# Designing a minibinder against Hypoxic response protein 1

Our target was Hypoxic response protein 1 from Luteitalea, possibly a single domain of it: MNIEELMTPNPACCTPETPVADVATMMMQHDCGEIPVVTKGGGLIGVVTDRDIVVRLVANGGDLRRATAANCMTQPAVSLPPDAQVSDAIELMQAHQVRRLPIVNGEGEVCGIVAQADLARWATAEQTGDLVRDVSEPQQAV

We started from this 94-residue minibinder: MSEKKIITLEDLDFDEAAFSEDLSEEELLGKIKKIIEEIEEKRKEGEPVSEETFDRLQYAIPKAIRILLKKGGNFDREAIRILLKILYTLFHGN

The predicted pose of the binder on its target:
């Protein structure tokens, strides 16, 4: 299963200059905890997480009204190509303790994002399908 | 008498004792949720967060987060969302 089949194409992204207020708005509106930070051409620079905002900016005494994505983003960003496997995404999320991964094409541009919830929904659908196949296993085994 | 209710640090039970190390993580997060609720309620009534209240919360909320970090720092998803929401609420008060 290629991650491209599960990813959200053309995800909401920000730039290093994006005010943290706007990043937080994106997170609340999209119900997500990670926003990719990109160049104007769409090249991945890093990510901002809700934890980055809470911990790095607030605990370090940054000026919340003037802070930008650059002030709290994580670099380098961890990413996968669109032809990566779902298992690669799960392993990378666990290894780096992230819940979302930007998907970056051969040009270095963000083309998608996959969330842990997307993988969980896919796994649940496979388990439901496996239960149905287990009841009718002789057909599924072929 | 004037019944305009502008959210103040005193109305939110804010002083140094309100965000103390003696409080549990749940109690600290509960106080922050109450602040969010009070601000949101007043905003629905057309009462913006005053610059004075924002400046005080901008100082007080980082203090609360430092206390929470000292208690362990393994914020679960709900805790992070509460903390992001208070920051989001403050960002949109101005």
């Amino acid at each position: 299963m290629n991650i491209e089949e599960l990813m959200t194409p053309n995800p909401a992204c920000c730039t290093p200059e994006t005010p943290v207020a706007d990043v937080a708005t994106m997170m609340m509106q999209h119900d997500c905890g990670e926003i990719p930070v990109v160049t104007k051409g769409g090249g991945l620079i890093g990510v901002v997480t809700d934890r980055d905002i809470v911990v790095r900016l607030v605990a370090n005494g940054g000026d919340l009204r003037r802070a930008t994505a650059a002030n709290c983003m994580t670099q380098p960003a961890v990413s996968l190509p669109p032809d990566a496997q779902v298992s690669d995404a799960i392993e990378l999320m666990q290894a780096h303790q992230v819940r979302r991964l930007p998907i970056v094409n051969g040009e270095g541009e963000v083309c998608g994002i996959v969330a842990q919830a997307d993988l969980a929904r896919w796994a649940t659908a496979e388990q439901t399908g496996d239960l149905v196949r287990d009841v009718s296993e002789p057909q599924q085994a072929v | 008498m004037s019944e305009k209710k502008i959210i103040t640090l005193e109305d939110l039970d804010f002083d140094e004792a309100a965000f103390s190390e003696d409080l549990s993580e749940e109690e600290l997060l509960g106080k922050i949720k109450k602040i969010i609720e009070e601000i949101e309620e007043k905003r629905k009534e057309g009462e913006p967060v005053s610059e004075e209240t924002f400046d005080r919360l901008q100082y007080a909320i980082p203090k609360a987060i430092r206390i929470l970090l000292k208690k362990g720092g393994n914020f679960d998803r709900e805790a992070i969302r509460i903390l992001l929401k208070i920051l989001y609420t403050l960002f949109h008060g101005n």

Every structure and every effect on binding here came from computation, not experiment.

The site was mostly helical. The target offered a nonpolar surface including A21, A24, M27, M28, I53, V54, V58 and L64, bordered by the charged D31, D50, R51, R65 and R99. The binder met it with its second and third helices and the loop between them. A script chose the mutations, and each trial was built on the running best, initially the starting design.

## Trial 1: F91L

We began in the binder's third helix, where F91 lay against target V20, A21, A24 and L64. Benchmarked against the running best, the F91L variant ranked about equally for predicted binding and was not kept. Leucine held A21 and L64 and reached R65, while binder F75 lost its hydrogen bond to target R51. The aromatic ring appeared dispensable.

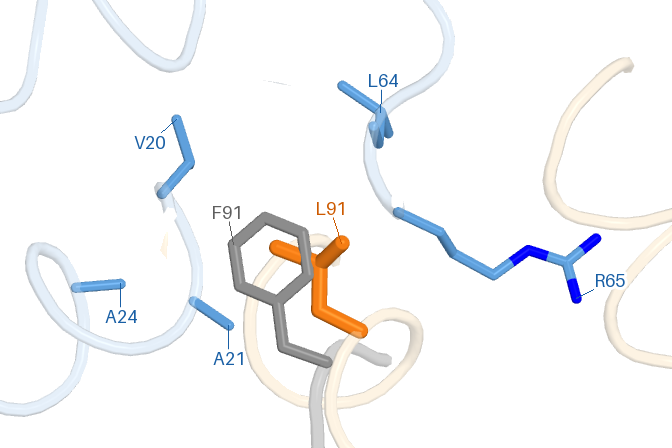
F91L near target V20, A21, A24, L64 and R65, with the old side chain gray, the new one orange and target residues blue. Here and below, any dashes link polar atoms that lie close in one sampled model; some don't hold up in repeat predictions, and the text doesn't count them.

## Trial 2: R66T+I80V

Binder R66, in the second helix, grazed target V58 and A59, and I80, in the third, rested on D50, R51 and V54. R66T+I80V, compared with the running best, produced much looser predicted binding and was dropped. Threonine only brushed V58, and valine no longer reached V54. That lost nonpolar contact may have mattered, though either mutation could be responsible.

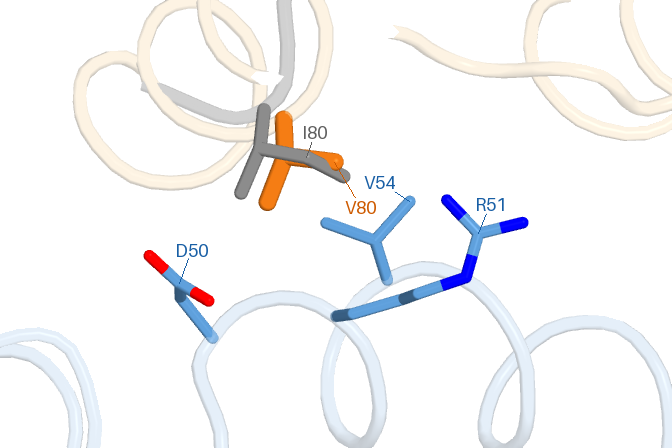
I80V near target D50, R51 and V54.

## Trial 3: F54D+I80Q

Binder F54, in the second helix, leaned on target R65, while I80 covered D50, R51 and V54. When introduced into this binder, F54D+I80Q severely impaired predicted binding and was set aside. The variant could not be placed reliably on the target. Making both greasy side chains polar plausibly removed too much packing.

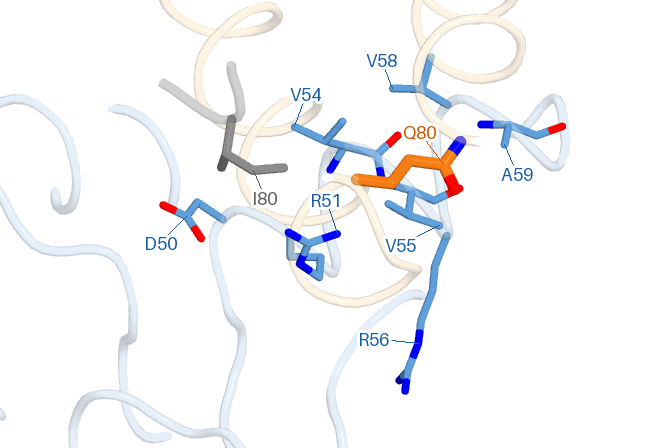
I80Q laid onto the earlier design's pose, near target D50, R51, V54, V55, R56, V58 and A59.

## Trial 4: P62N+F75G

Binder P62, in the second helix, sat on target V58. In the loop, F75 touched target V55 and made a backbone hydrogen bond to R51. It seemed that P62N+F75G left predicted affinity far lower, and it was discarded. No dependable bound structure emerged. Glycine may have loosened the loop, but asparagine's share could not be separated.

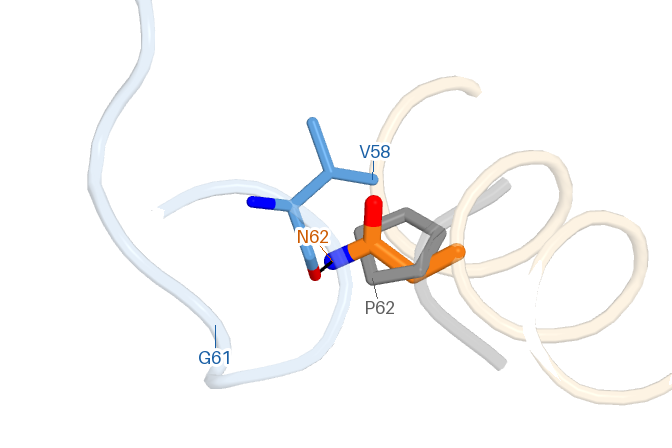
P62N near target V58 and G61.

## Trial 5: P62F

Next, binder P62, with its contact to target V58, was changed alone. The computed result for P62F was essentially unaltered binding, so the running best stood. Phenylalanine touched V58 and L64, and binder L87 also reached target L64. There was apparently room for a large ring, but the extra contact brought no clear reward.

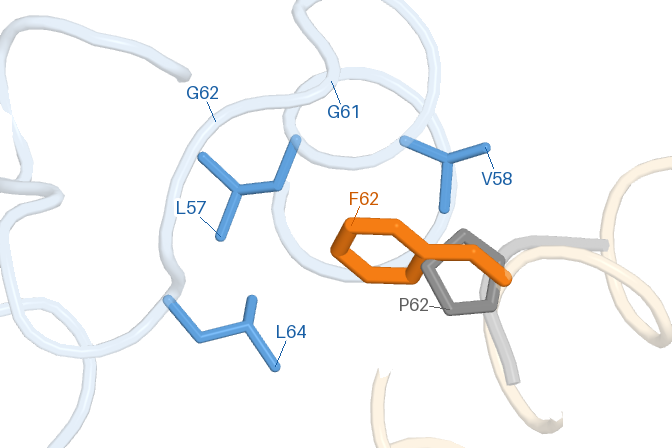
P62F near target L57, V58, G61, G62 and L64.

## Trial 6: D55E+F75Y

Binder D55, in the second helix, skimmed target R65, while F75 engaged R51 and V55. Upon D55E+F75Y, the complex was predicted to form far less readily, and the pair was rejected. Although both mutations looked conservative, the binder's placement became uncertain. Perhaps a hydroxyl suited the nonpolar V55 poorly, or the longer acid interfered.

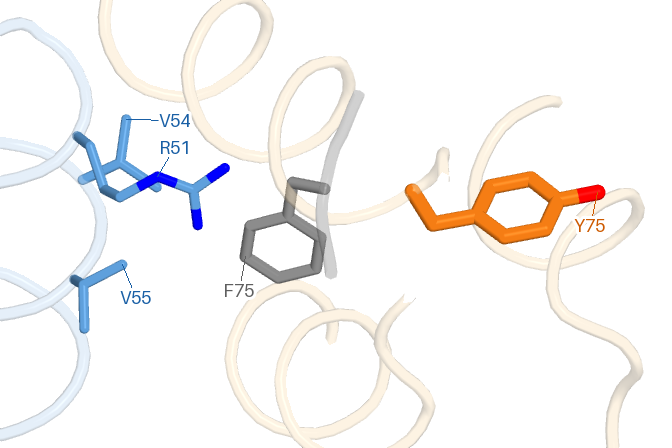
F75Y laid onto the earlier design's pose, near target R51, V54 and V55.

## Trial 7: F54W+R81I

Binder F54 lay along target R65. In the third helix, R81 formed a salt bridge with target D31 and a hydrogen bond to the backbone of C32. Against the running best, F54W+R81I ranked far lower for predicted binding and was not kept. No trustworthy pose was found. Isoleucine could supply neither polar interaction, though tryptophan's bulk might also have hurt.

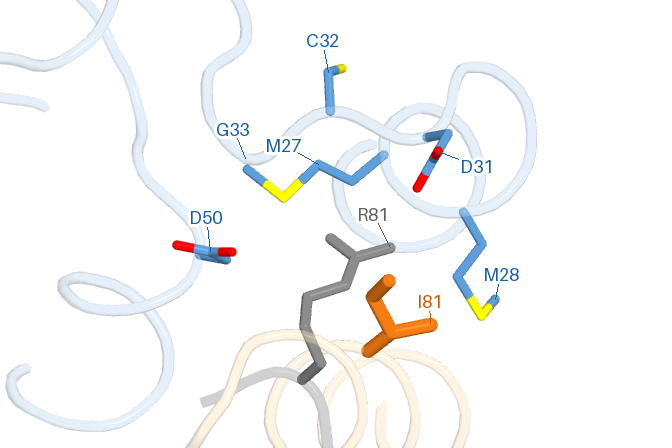
R81I near target M27, M28, D31, C32, G33 and D50.

## Trial 8: F75L+L87V

Binder F75 met target R51 and V55, and L87, in the third helix, covered V54 and V58. Compared with the running best, F75L+L87V produced tighter predicted binding and became the new running best. Leucine kept the backbone bond to R51, while valine only grazed V58. Elsewhere, binder P62 gained target A59 and G61, and binder I65 gained A59. The smaller side chains may have let the second helix settle closer, though neither could be credited alone.

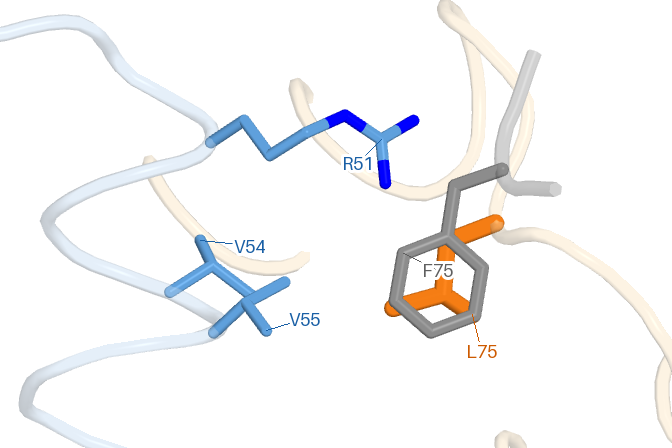
F75L near target R51, V54 and V55.

## Trial 9: R77K

Binder R77, in the third helix, formed a salt bridge with target D50 but also pressed against the like-charged R99. When introduced, R77K had no appreciable effect on predicted binding and was not adopted. Lysine made no lasting target contact, and binder P62 lost target A59. Giving up an attraction and a repulsion together may have balanced out.

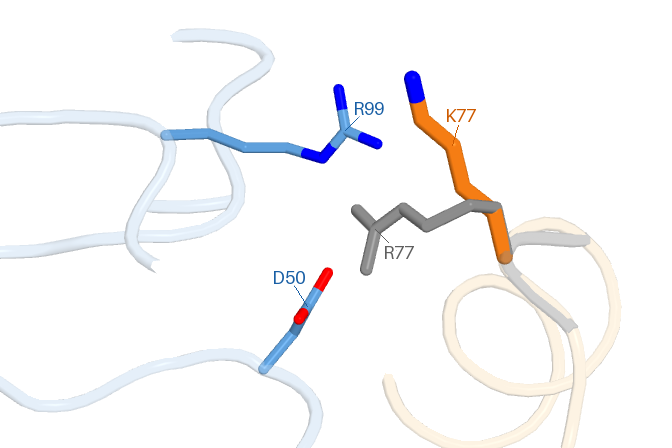
R77K near target D50 and R99.

## Trial 10: E51I+D55N

In the running best, the second helix's E51 and D55 both formed salt bridges with target R65. E51I+D55N seemed to leave predicted affinity lower, and it was dropped. Isoleucine made no stable contact and asparagine only brushed R65. Binder Q58 also lost target L64, and binder P62 lost A59. The target's arginine probably favored an acidic partner nearby.

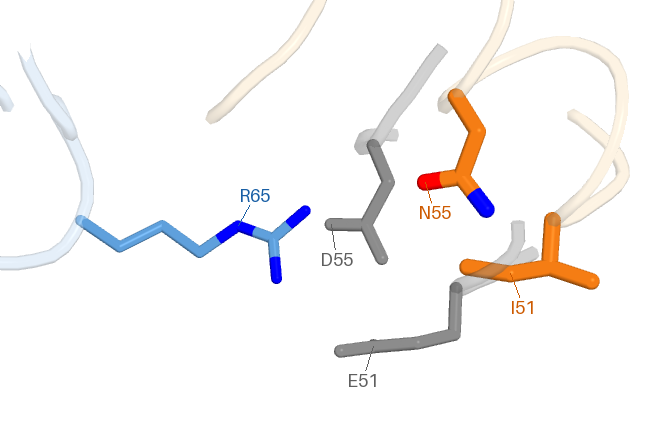
D55N and E51I near target R65.

## Trial 11: L75A

Binder L75 held the loop's backbone hydrogen bond to target R51. For L75A, the computation gave much weaker binding, and leucine stayed. The variant had no reliable placement. Alanine has the same backbone groups, so that bond alone could not explain the result. A sizeable nonpolar side chain may have been needed to seat the loop.

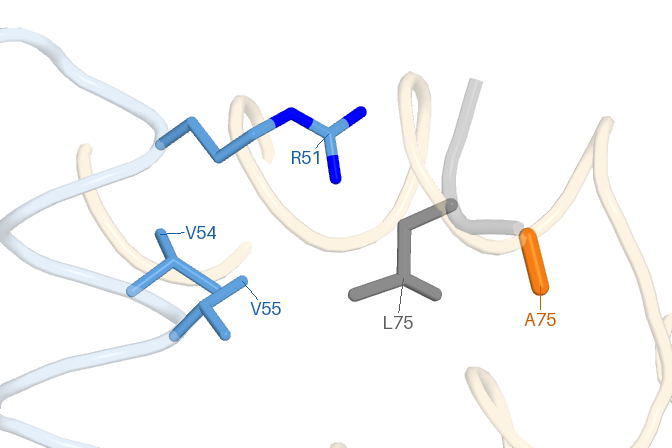
L75A laid onto the earlier design's pose, near target R51, V54 and V55.

## Trial 12: I80Q

Binder I80 still rested on target D50, R51 and V54. Upon I80Q alone, the complex was predicted to form much less readily, and isoleucine stayed. Glutamine barely reached those residues. Binder L75 lost its bond to target R51, binder R81 its salt bridge with D50, and binder L84 its contact with I53. Isoleucine's nonpolar bulk likely anchored this whole region, consistent with the earlier valine and glutamine variants.

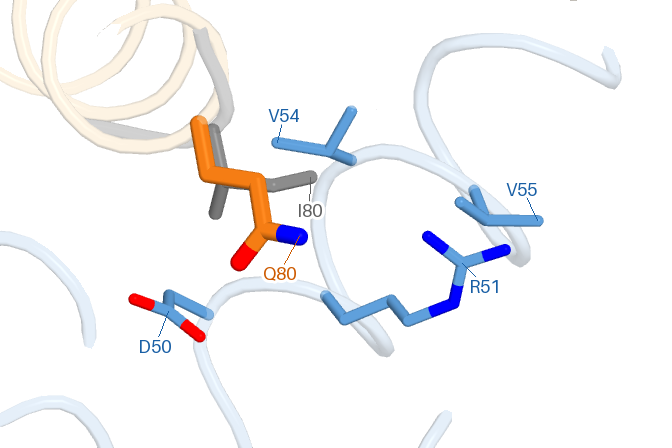
I80Q near target D50, R51, V54 and V55.

## Trial 13: F91L

Binder F91 now lay against target A21, L64 and R65. Benchmarked against the running best, F91L ranked higher for predicted binding and was carried forward. Leucine kept the same partners, while binder D55 lost its bridge to target R65 and binder P62 lost G61. These contacts did not explain the gain. Since this mutation was neutral in trial 1, its value apparently depended on the F75L+L87V background.

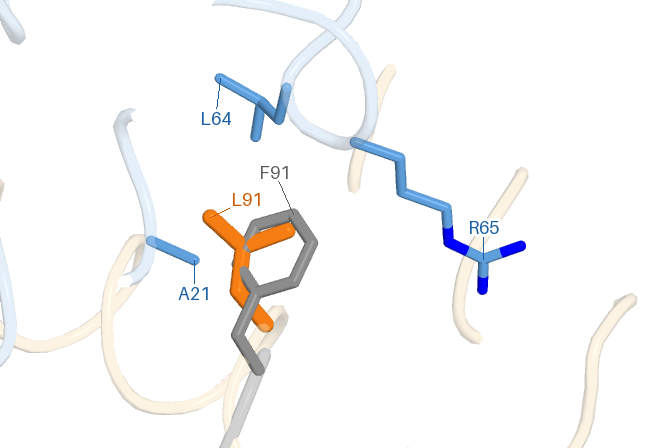
F91L near target A21, L64 and R65.

## Trial 14: K85V+L91V

In the third helix, binder K85 lay on target M28, and L91 on A21, L64 and R65. K85V+L91V, compared with the running best, produced far looser predicted binding and was discarded. V85 hardly met M28, and V91 retained only A21. Binder L84 lost target M28, and binder Y88 lost A24. Valine may have been too short, or too poor a helix former, at either position.

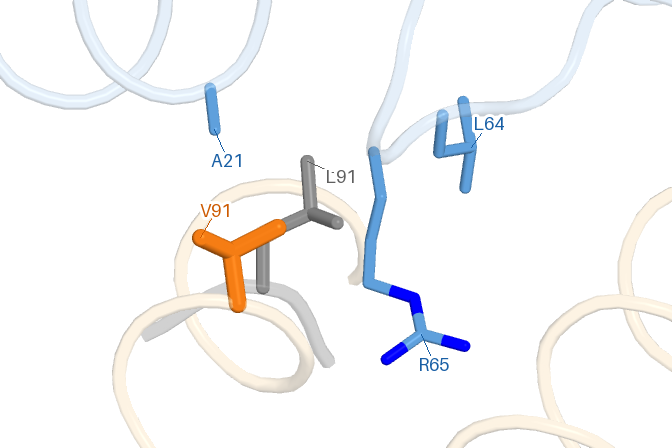
L91V near target A21, L64 and R65.

## Trial 15: F54R+R81L

Binder F54 leaned on target R65, while R81 bridged to D31 and D50 and bonded to the C32 backbone. When introduced, F54R+R81L greatly impaired predicted binding and was rejected. R54 put a positive charge beside target R65, whose salt bridge passed from binder E51 to D55. L81 merely grazed target D50, and binder L84 lost M28. Both repulsion and lost polar bonds were plausible causes.

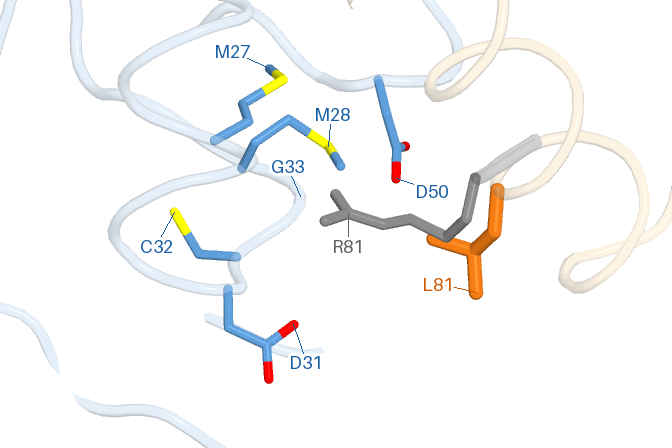
R81L near target M27, M28, D31, C32, G33 and D50.

## Trial 16: V87A

Binder V87 made only light contact with target I53, V58 and L64. V87A seemed to leave predicted affinity much lower, so valine remained. Alanine still skimmed V58 and L64 but missed I53. That small change hardly accounted for so large an effect. Perhaps alanine left a cavity that valine or leucine could fill.

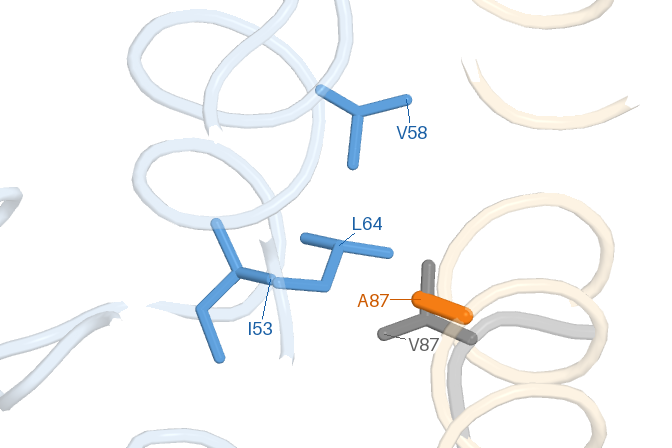
V87A near target I53, V58 and L64.

## Trial 17: F54V+N94S

Binder F54 rested on target R65, which the terminal N94 also brushed. Computed binding for F54V+N94S was weaker, and the pair was not kept. Valine scarcely reached R65, serine made no persistent contact, and the arginine's salt bridge again shifted from binder E51 to D55. Losing the ring's broad face against arginine was a likely, though unisolated, cause.

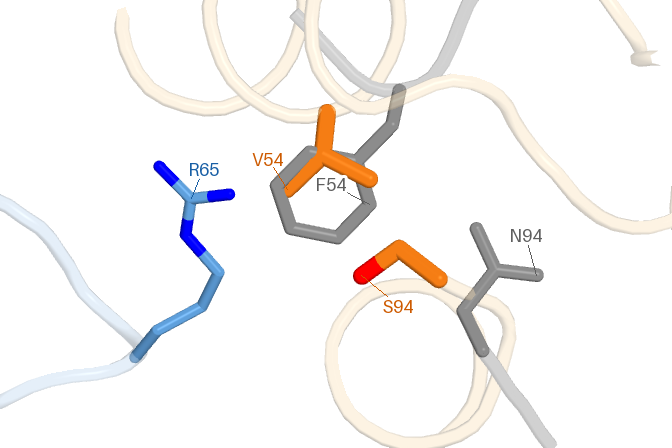
F54V and N94S near target R65.

## Trial 18: P62A+I65V

In the second helix, binder P62 sat on target V58, and binder I65 on V54, V58 and A59. Upon P62A+I65V, the complex was predicted to form more readily, and this became the running best. Alanine lightly touched V58, A59 and G61, and valine kept V54 and A59. Binder Q58 gained a hydrogen bond to the target's G62 backbone, D55 replaced E51 opposite target R65, and L84 lost target I53. Trimming the side chains or removing a helical proline may have improved the fit.

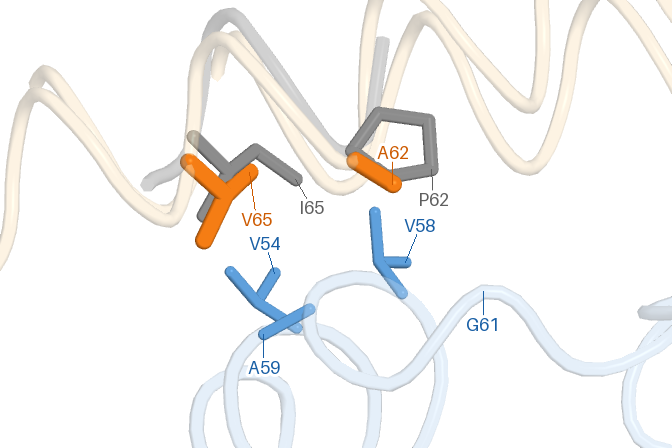
I65V and P62A near target V54, V58, A59 and G61.

## The final design

The overall best carried P62A+I65V+F75L+L87V+F91L. Its predicted binding was far better than the start's, and its interface was modelled with confidence.

Its sequence was: MSEKKIITLEDLDFDEAAFSEDLSEEELLGKIKKIIEEIEEKRKEGEPVSEETFDRLQYAIAKAVRILLKKGGNLDREAIRILLKIVYTLLHGN

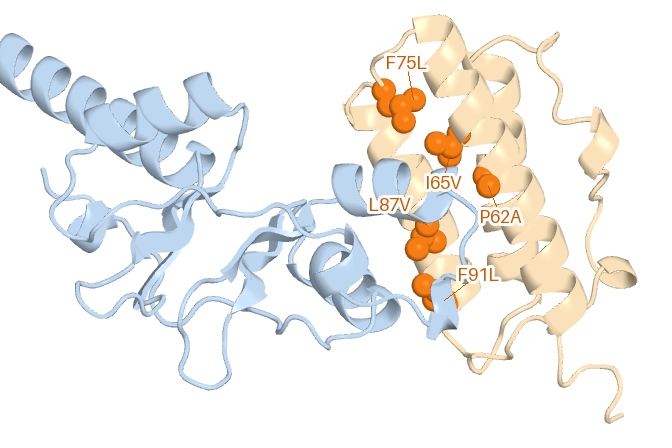
The whole final complex, with the target pale blue, the binder pale orange and side chains differing from the start as orange spheres.

## What this target wanted

The predictions favored a nonpolar face on the binder's third helix. I80 covered target D50, R51 and V54, and L91 met A21, L64 and R65. Between them, binder L83, L84 and Y88, never mutated, and K85 covered target V54 and the patch around M28. Binder position 87 suited valine, and loop position 75 suited leucine, though it was not a main contact in the final model.

On the second helix, the predictions favored small residues at 62 and 65 together, with Q58 bonding to the target backbone, and F54 plus a nearby acid facing target R65. They also leaned toward keeping arginine at binder position 81, although its replacements were only tested in pairs and it too was missing from the final model's main contacts.

The changes to avoid, by these predictions, were alanine at binder positions 75 or 87, glutamine at 80, and probably a positive charge beside target R65. Every retained mutation made a side chain smaller while keeping it nonpolar, but trimming to alanine at 75 or 87 went too far.